Q: What chemical problem does this site pose? The target is a response regulator transcription factor from Dyadobacter, possibly just one domain of it, and the binder is a 72-residue minibinder.

Target: MLDNYKTSKKRDLLTPRQNEIARYLIQGLCTSFIAEKTGLHISTISTFKSAIFQKLGIDNVLKLKQILEADEN

Starting binder: SSISKKTWLSILKKAFDHIEEMDKKGKLTVEDLDSQQNDILEEIDDDQVEIKAIVKKKFEELKKKKIAAENN

Computed backbone of the complex, before any changes:
């Protein structure tokens, strides 16, 4: 139980919706494409991206991808 | 760790500026504003009541202005 907490700590900071958006971001989908896939407005996706980056202490999608891939291990 | 009030206000300012721009261009309906309000409120932790109130007030202002303009 304790070991599992260490490997998933960063993604547990995100809401389920933020995790979904984060997964699209690391696939390289642009904001307009993510909006189309999710039914969310572009400004909403932009707030999701900013909130995700702030919660994880990162400033780009490459770092986001590294975090999410590390959490899966 | 939760996002601070100061940081939320910075994030929301950018979002509100974009929403206002799209609204002035006639690209948003009242229903679009309502949908965006609900989506953004879901992003904010429930214990951050003051920030949620700021979002609700801003969207109420935008919806009231849009409804008034449509009635003219």
């Amino acid at each position: 139980m304790l070991d599992n907490y260490k490997t998933s700590k960063k993604r547990d900071l995100l809401t389920p919706r933020q995790n979904e958006i984060a997964r699209y971001l690391i696939q390289g989908l642009c904001t307009s494409f993510i909006a189309e896939k999710t039914g969310l407005h572009i400004s909403t996706i932009s707030t999701f991206k900013s909130a995700i980056f702030q919660k994880l202490g990162i400033d780009n999608v490459l770092k986001l991808k590294q975090i999410l891939e590390a959490d899966e291990n | 760790s939760s996002i601070s009030k100061k940081t939320w206000l910075s994030i929301l300012k950018k979002a509100f500026d974009h929403i206002e721009e799209m609204d002035k261009k006639g690209k948003l309906t009242v229903e679009d504003l309502d949908s965006q309000q609900n989506d953004i409120l879901e992003e904010i932790d429930d214990d951050q009541v003051e920030i949620k109130a700021i979002v609700k007030k801003k969207f109420e202002e935008l919806k009231k202005k849009k409804i008034a303009a449509e009635n003219n």

A: The mostly helical surface mixes greasy side chains, such as the target's Leu40 and Phe48, with polar ones, such as His41, Thr44 and Gln54. A binder must cover the former without depriving the latter of hydrogen bonds. Every structure and binding effect described here is a computational prediction, not a measurement.

Q: What happens if the binder's Met22 goes to Glu and Asp39 to Tyr?

A: The pair is predicted to be harmful. Met22, in the first helix, has no lasting target contact, while Asp39, in the second, rests against the target's Leu40 and Thr44. The variant has no reliable placement, so its new contacts are unknown.

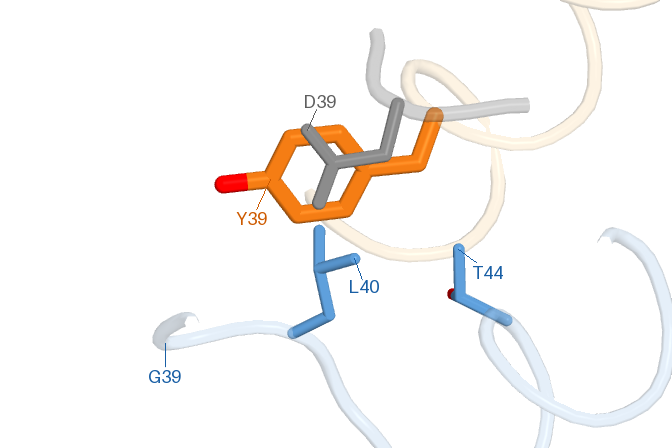
Asp39 to Tyr near the target's Leu40 and Thr44, with the old side chain gray, the new one orange and target residues blue. The close-ups each come from a single predicted structure, whose polar contacts are dashed; the text goes by what most predictions agree on, which may be fewer bonds.

Q: And Ile3 to Met with Asp39 to Arg?

A: This is also predicted to be harmful. Ile3, in a loop, originally touches the target's Ala51, Gln54 and Lys55. Methionine stays greasy, whereas arginine reverses the charge at binder position 39, but the complex is too uncertain to assign blame.

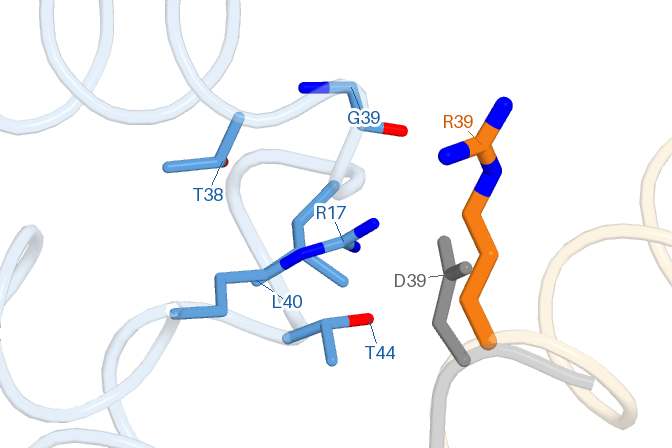
Asp39 to Arg, with the target's Arg17, Leu40 and Thr44.

Q: What about Trp8 to Arg and Asp39 to Met?

A: The prediction is that they are harmful, leaving no dependable binding position. Trp8, in the first helix, only grazes the target's Ala51. Methionine might seem suited to the target's Leu40, but it gives up aspartate's charge and hydrogen-bonding oxygens.

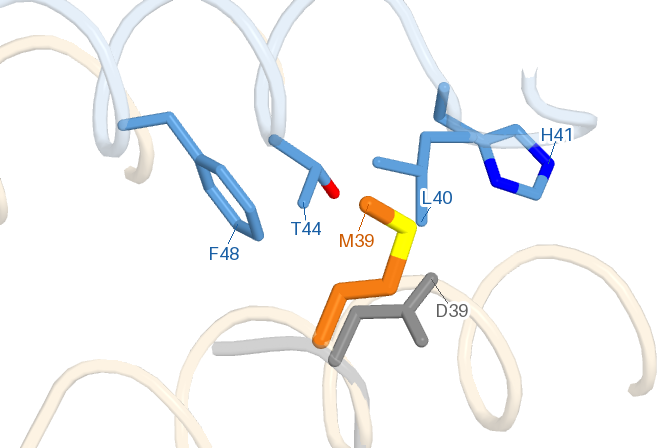
Asp39 to Met, overlaid on the earlier pose, with the target's Leu40, His41 and Thr44.

Q: Suppose Ile11 goes to Leu alongside Asp39 to Tyr?

A: That combination is predicted to be harmful. Ile11, in the first helix, lies against the target's Thr47 and Ser50, and leucine mainly changes its branching. No clear pose emerges. Each variant replacing Asp39 has now lost ground, suggesting that the aspartate matters.

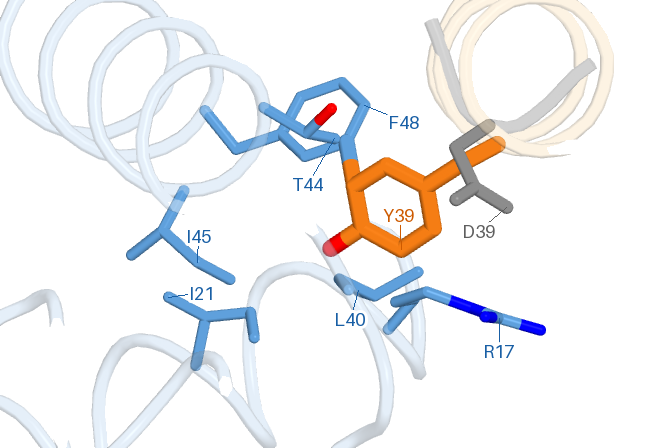
Asp39 to Tyr among the target's Arg17, Leu40, Thr44 and Phe48.

Q: How does Ile11 to His fare with Asp32 to Glu?

A: Together they are predicted to be harmful, and the docking becomes uncertain. Asp32, in the second helix, originally hydrogen-bonds to the target's His41. Lengthening it could spoil that geometry, or histidine could be a poor substitute for the greasy Ile11.

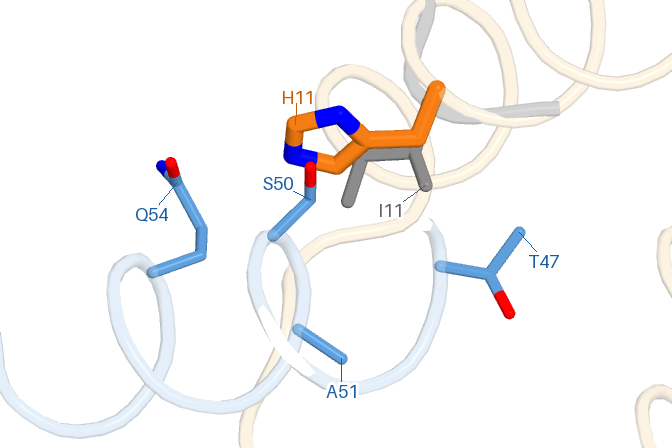
Ile11 to His, overlaid on the earlier pose, with the target's Thr47, Ser50 and Ala51.

Q: And Ile11 to His with Glu43 to His?

A: Here too the change is predicted to be harmful. Glu43, in the second helix, leans on the target's Phe48. Histidine could in principle stack with that ring, but no trustworthy arrangement shows it doing so.

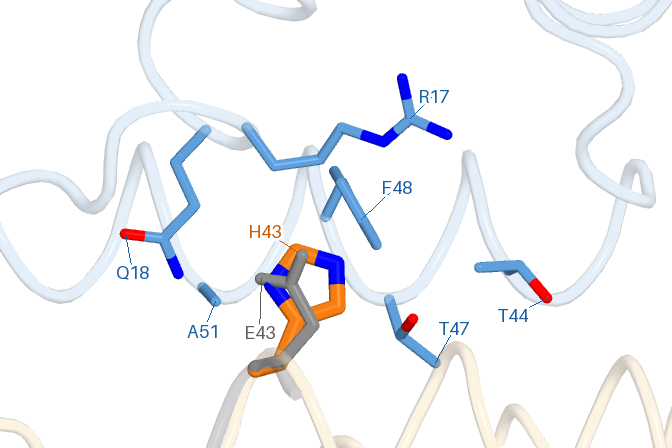
Glu43 to His, overlaid on the earlier pose, with the target's Gln18, Thr47 and Phe48.

Q: What of Ile11 to Val and Glu43 to Lys?

A: A harmful effect is predicted, with no settled pose. Valine offers less surface to the target's Thr47 and Ser50, while lysine may bring positive charge too near its Arg17.

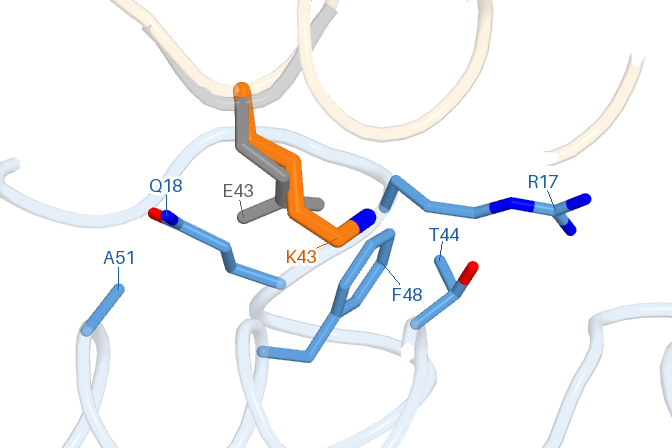
Glu43 to Lys, overlaid on the earlier pose, with the target's Arg17, Gln18 and Phe48.

Q: What if Asp32 becomes Ser and Glu43 becomes Asp?

A: Shortening both is predicted to be harmful. These side chains originally reach the target's His41 and Phe48, respectively, and the variant's placement is too doubtful to explain the loss. The starting binder remains the best design so far.

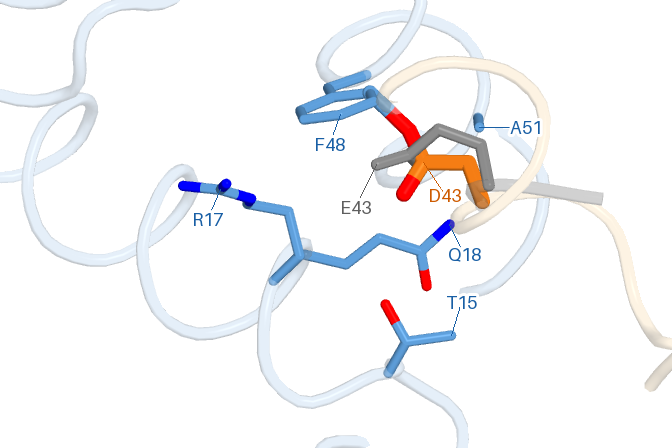
Glu43 to Asp, with the target's Arg17, Gln18 and Phe48.

Q: How about Gln36 to Tyr with Glu43 to Ser?

A: This variant is predicted to be very helpful and becomes the best design so far. Gln36, in the second helix, touches the target's His41 and hydrogen-bonds to its Ser43; tyrosine instead lies across His41 and Thr44. The binder's new Ser43 still meets the target's Phe48, and its backbone now hydrogen-bonds to Gln18.

Neighboring binder residues adjust too. Ser35 replaces Asp32 as a partner for the target's His41, Asp39 hydrogen-bonds to that histidine's backbone, and Glu42 reaches the target's Arg17. A broad ring and a smaller, uncharged side chain may together seat the helix better, though neither can be credited alone.

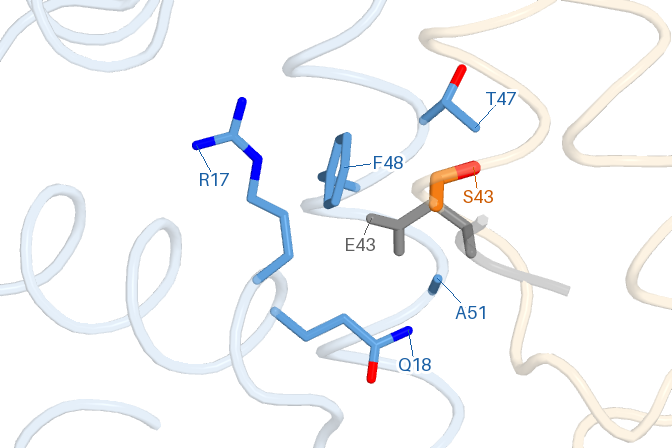
Glu43 to Ser, with the target's Arg17, Gln18 and Phe48.

Q: From that design, what do Tyr36 to Trp and Asp39 to Tyr do?

A: They are predicted to be severely harmful, and the pose is no longer dependable. Both add bulk near the target's Thr44, which may crowd it, and the carboxylate that bonded to the backbone of its His41 is gone.

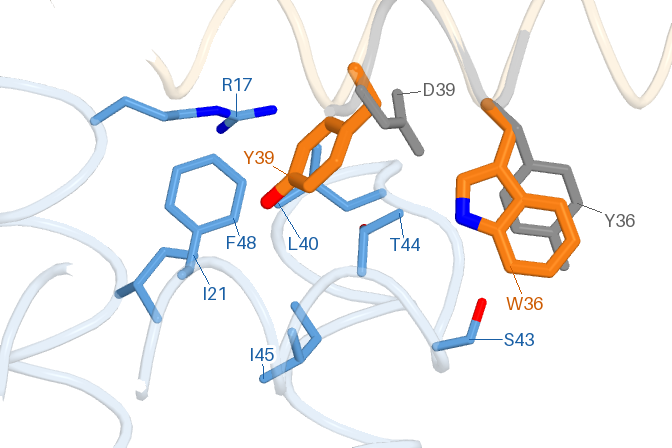
Tyr36 to Trp and Asp39 to Tyr, overlaid on the earlier pose, with the target's Leu40, Ser43 and Thr44.

Q: And the binder's His18 to Thr with its Ser43 to Glu?

A: Compared with the best design so far, this is predicted to be very harmful. His18, in the first helix, touches the target's Ser43. The variant has no convincing fit, perhaps because restoring glutamate returns a long, charged group to the target's Phe48.

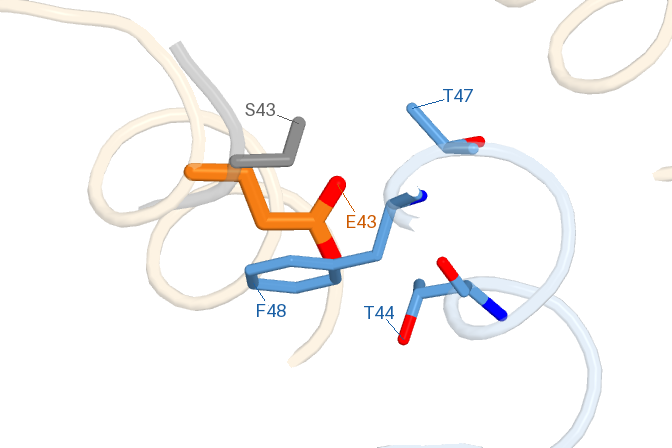
The binder's Ser43 to Glu, overlaid on the earlier pose, with the target's Thr44, Thr47 and Phe48.

Q: What about His18 to Leu and Tyr36 to Phe?

A: These are predicted to be strongly harmful, with no reliable complex. Phenylalanine keeps the ring that covered the target's His41 and Thr44 but lacks the hydroxyl. Both mutations remove polar groups near the target's Ser43, a plausible cost.

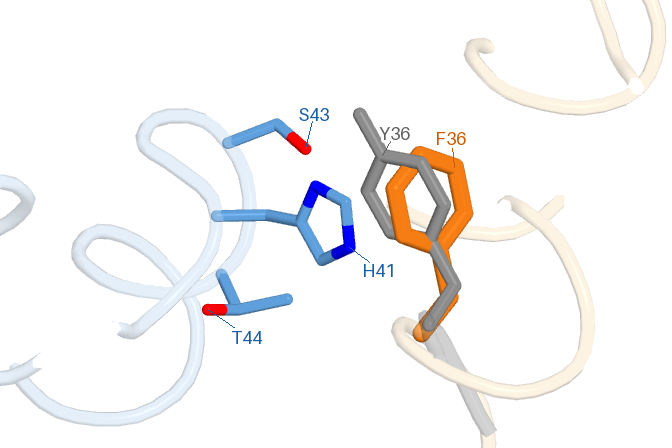
Tyr36 to Phe, overlaid on the earlier pose, with the target's His41, Ser43 and Thr44.

Q: How do the binder's Ser43 to Gln and Lys63 to Ile fare?

A: The predicted effect is very harmful, and the placement is unresolved. Lys63, in the third helix, makes no regular target contact. Glutamine may be too long for serine's spot by the target's Gln18 and Phe48, though isoleucine could also disturb the binder itself.

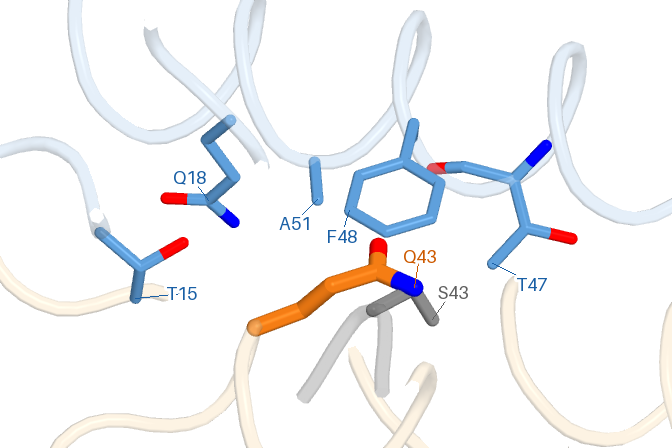
The binder's Ser43 to Gln, with the target's Gln18, Thr47 and Phe48.

Q: And Ile3 to Leu with the binder's Ser43 to Asn?

A: This pair is predicted to be helpful, so both mutations join the best design so far. Leu3 touches the same target residues as isoleucine did. Asn43 keeps serine's contacts and adds side-chain hydrogen bonds to the target's Gln18 and the backbone of its Thr47. The binder's Asp39 also gains a hydrogen bond to the target's Thr44, and Ile11 reaches its Ala51. The short amide seems well matched here, although leucine may contribute.

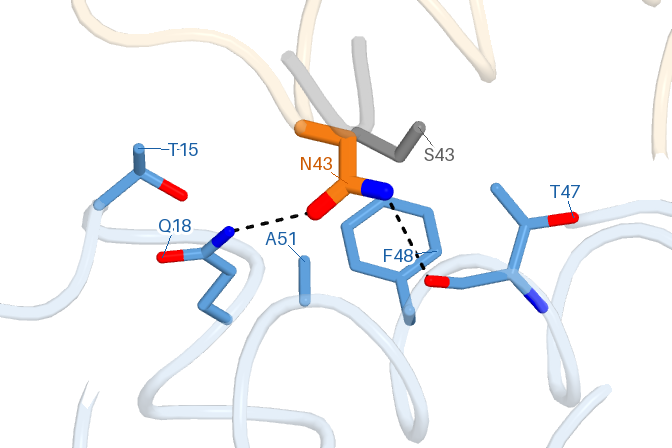
The binder's Ser43 to Asn, with the target's Gln18, Thr47 and Phe48.

Q: What follows from Asp39 to Glu and Glu42 to Asp?

A: The swap is predicted to be harmless but brings no clear gain, so it is not kept. Glu39 preserves aspartate's contacts and also bonds to the side chain of the target's His41, which the binder's Ser35 releases. In the same helix, Asp42 retains glutamate's backbone hydrogen bond to the target's Thr15 and still touches Arg17, but loses their salt bridge. Gains and losses may cancel.

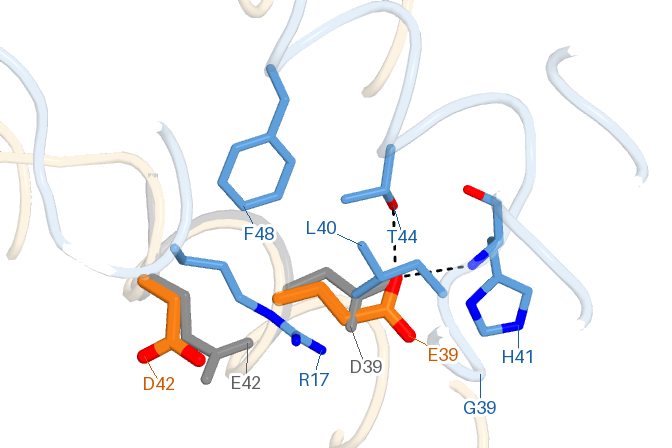
Asp39 to Glu and Glu42 to Asp, with the target's Arg17, His41 and Thr44.

Q: What about Trp8 to Phe with Glu42 to Lys?

A: They are predicted to be highly harmful, leaving the docking in doubt. Phenylalanine shrinks the ring that now rests against the target's Ala51. Lysine turns an attraction to the target's Arg17 into a likely repulsion.

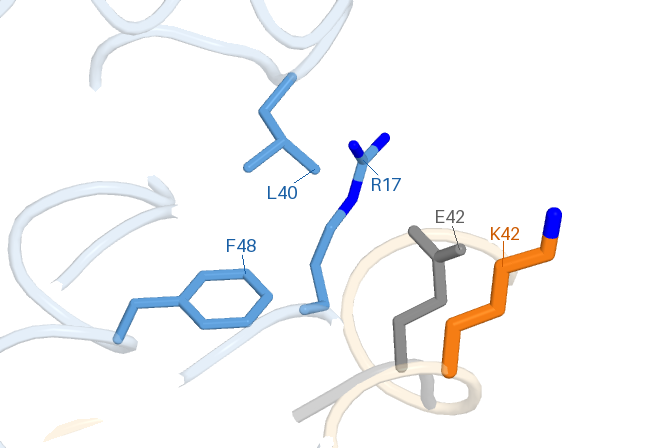
Glu42 to Lys, overlaid on the earlier pose, with the target's Arg17, Leu40 and Phe48.

Q: And Glu42 to Met with Ile44 to Pro?

A: This variant is predicted to be very harmful and has no credible pose. Methionine removes the negative charge beside the target's Arg17. Ile44, in a loop, only brushes the target's Thr15, but proline could distort the backbone next to the binder's Asn43.

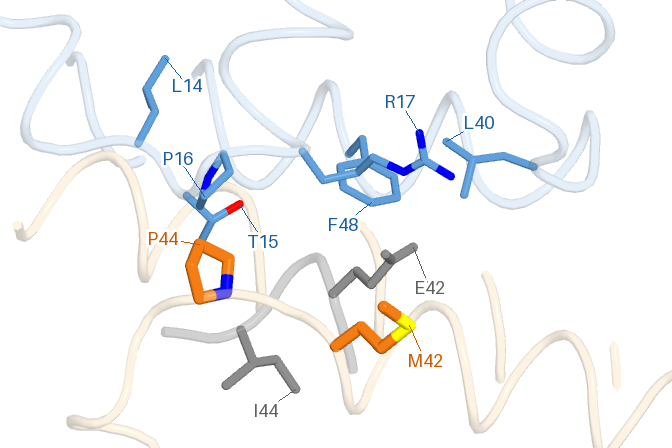
Glu42 to Met and Ile44 to Pro, overlaid on the earlier pose, with the target's Thr15, Pro16 and Arg17.

Q: Which design comes out best overall?

A: The one carrying Ile3 to Leu, Gln36 to Tyr and Glu43 to Asn. It is predicted to bind far better than the start, with a confidently modelled interface.

Final binder: SSLSKKTWLSILKKAFDHIEEMDKKGKLTVEDLDSYQNDILENIDDDQVEIKAIVKKKFEELKKKKIAAENN

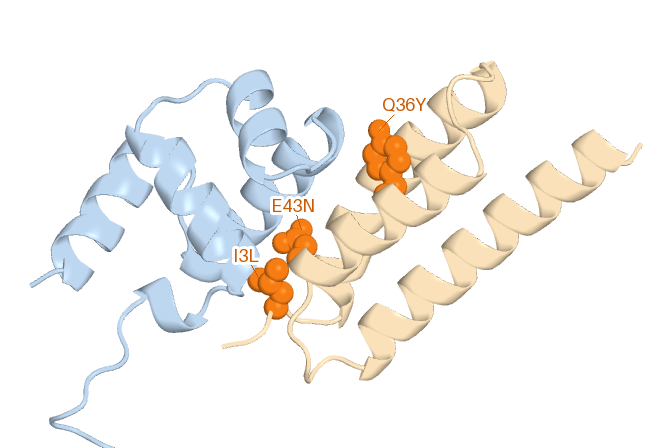
The whole final complex, with the target pale blue, the binder pale orange and side chains that differ from the start as orange spheres.

Q: What does this target want from a binder?

A: The predictions favor a second helix with well-placed polar groups. Binder position 36 suits tyrosine, whose ring covers the target's His41 and Thr44 and which, in the final model, hydrogen-bonds to its Ser43. Positions 39 and 42 suit acids, facing the target's His41 and Thr44 and its Arg17, respectively. Position 43 suits a small, uncharged polar residue, preferably asparagine, beside the target's Gln18, Thr47 and Phe48.

The binder's greasy Leu3, Trp8 and Ile11 gather around the target's Ala51, while its Ser35 hydrogen-bonds to the target's His41 and its Asp45 forms a salt bridge with Lys55.

The predictions argue against losing the acid at binder position 39 or 42, replacing Tyr36 with another aromatic, or putting a long or charged side chain at 43. Because the mutations come in pairs, each of these preferences is an inference.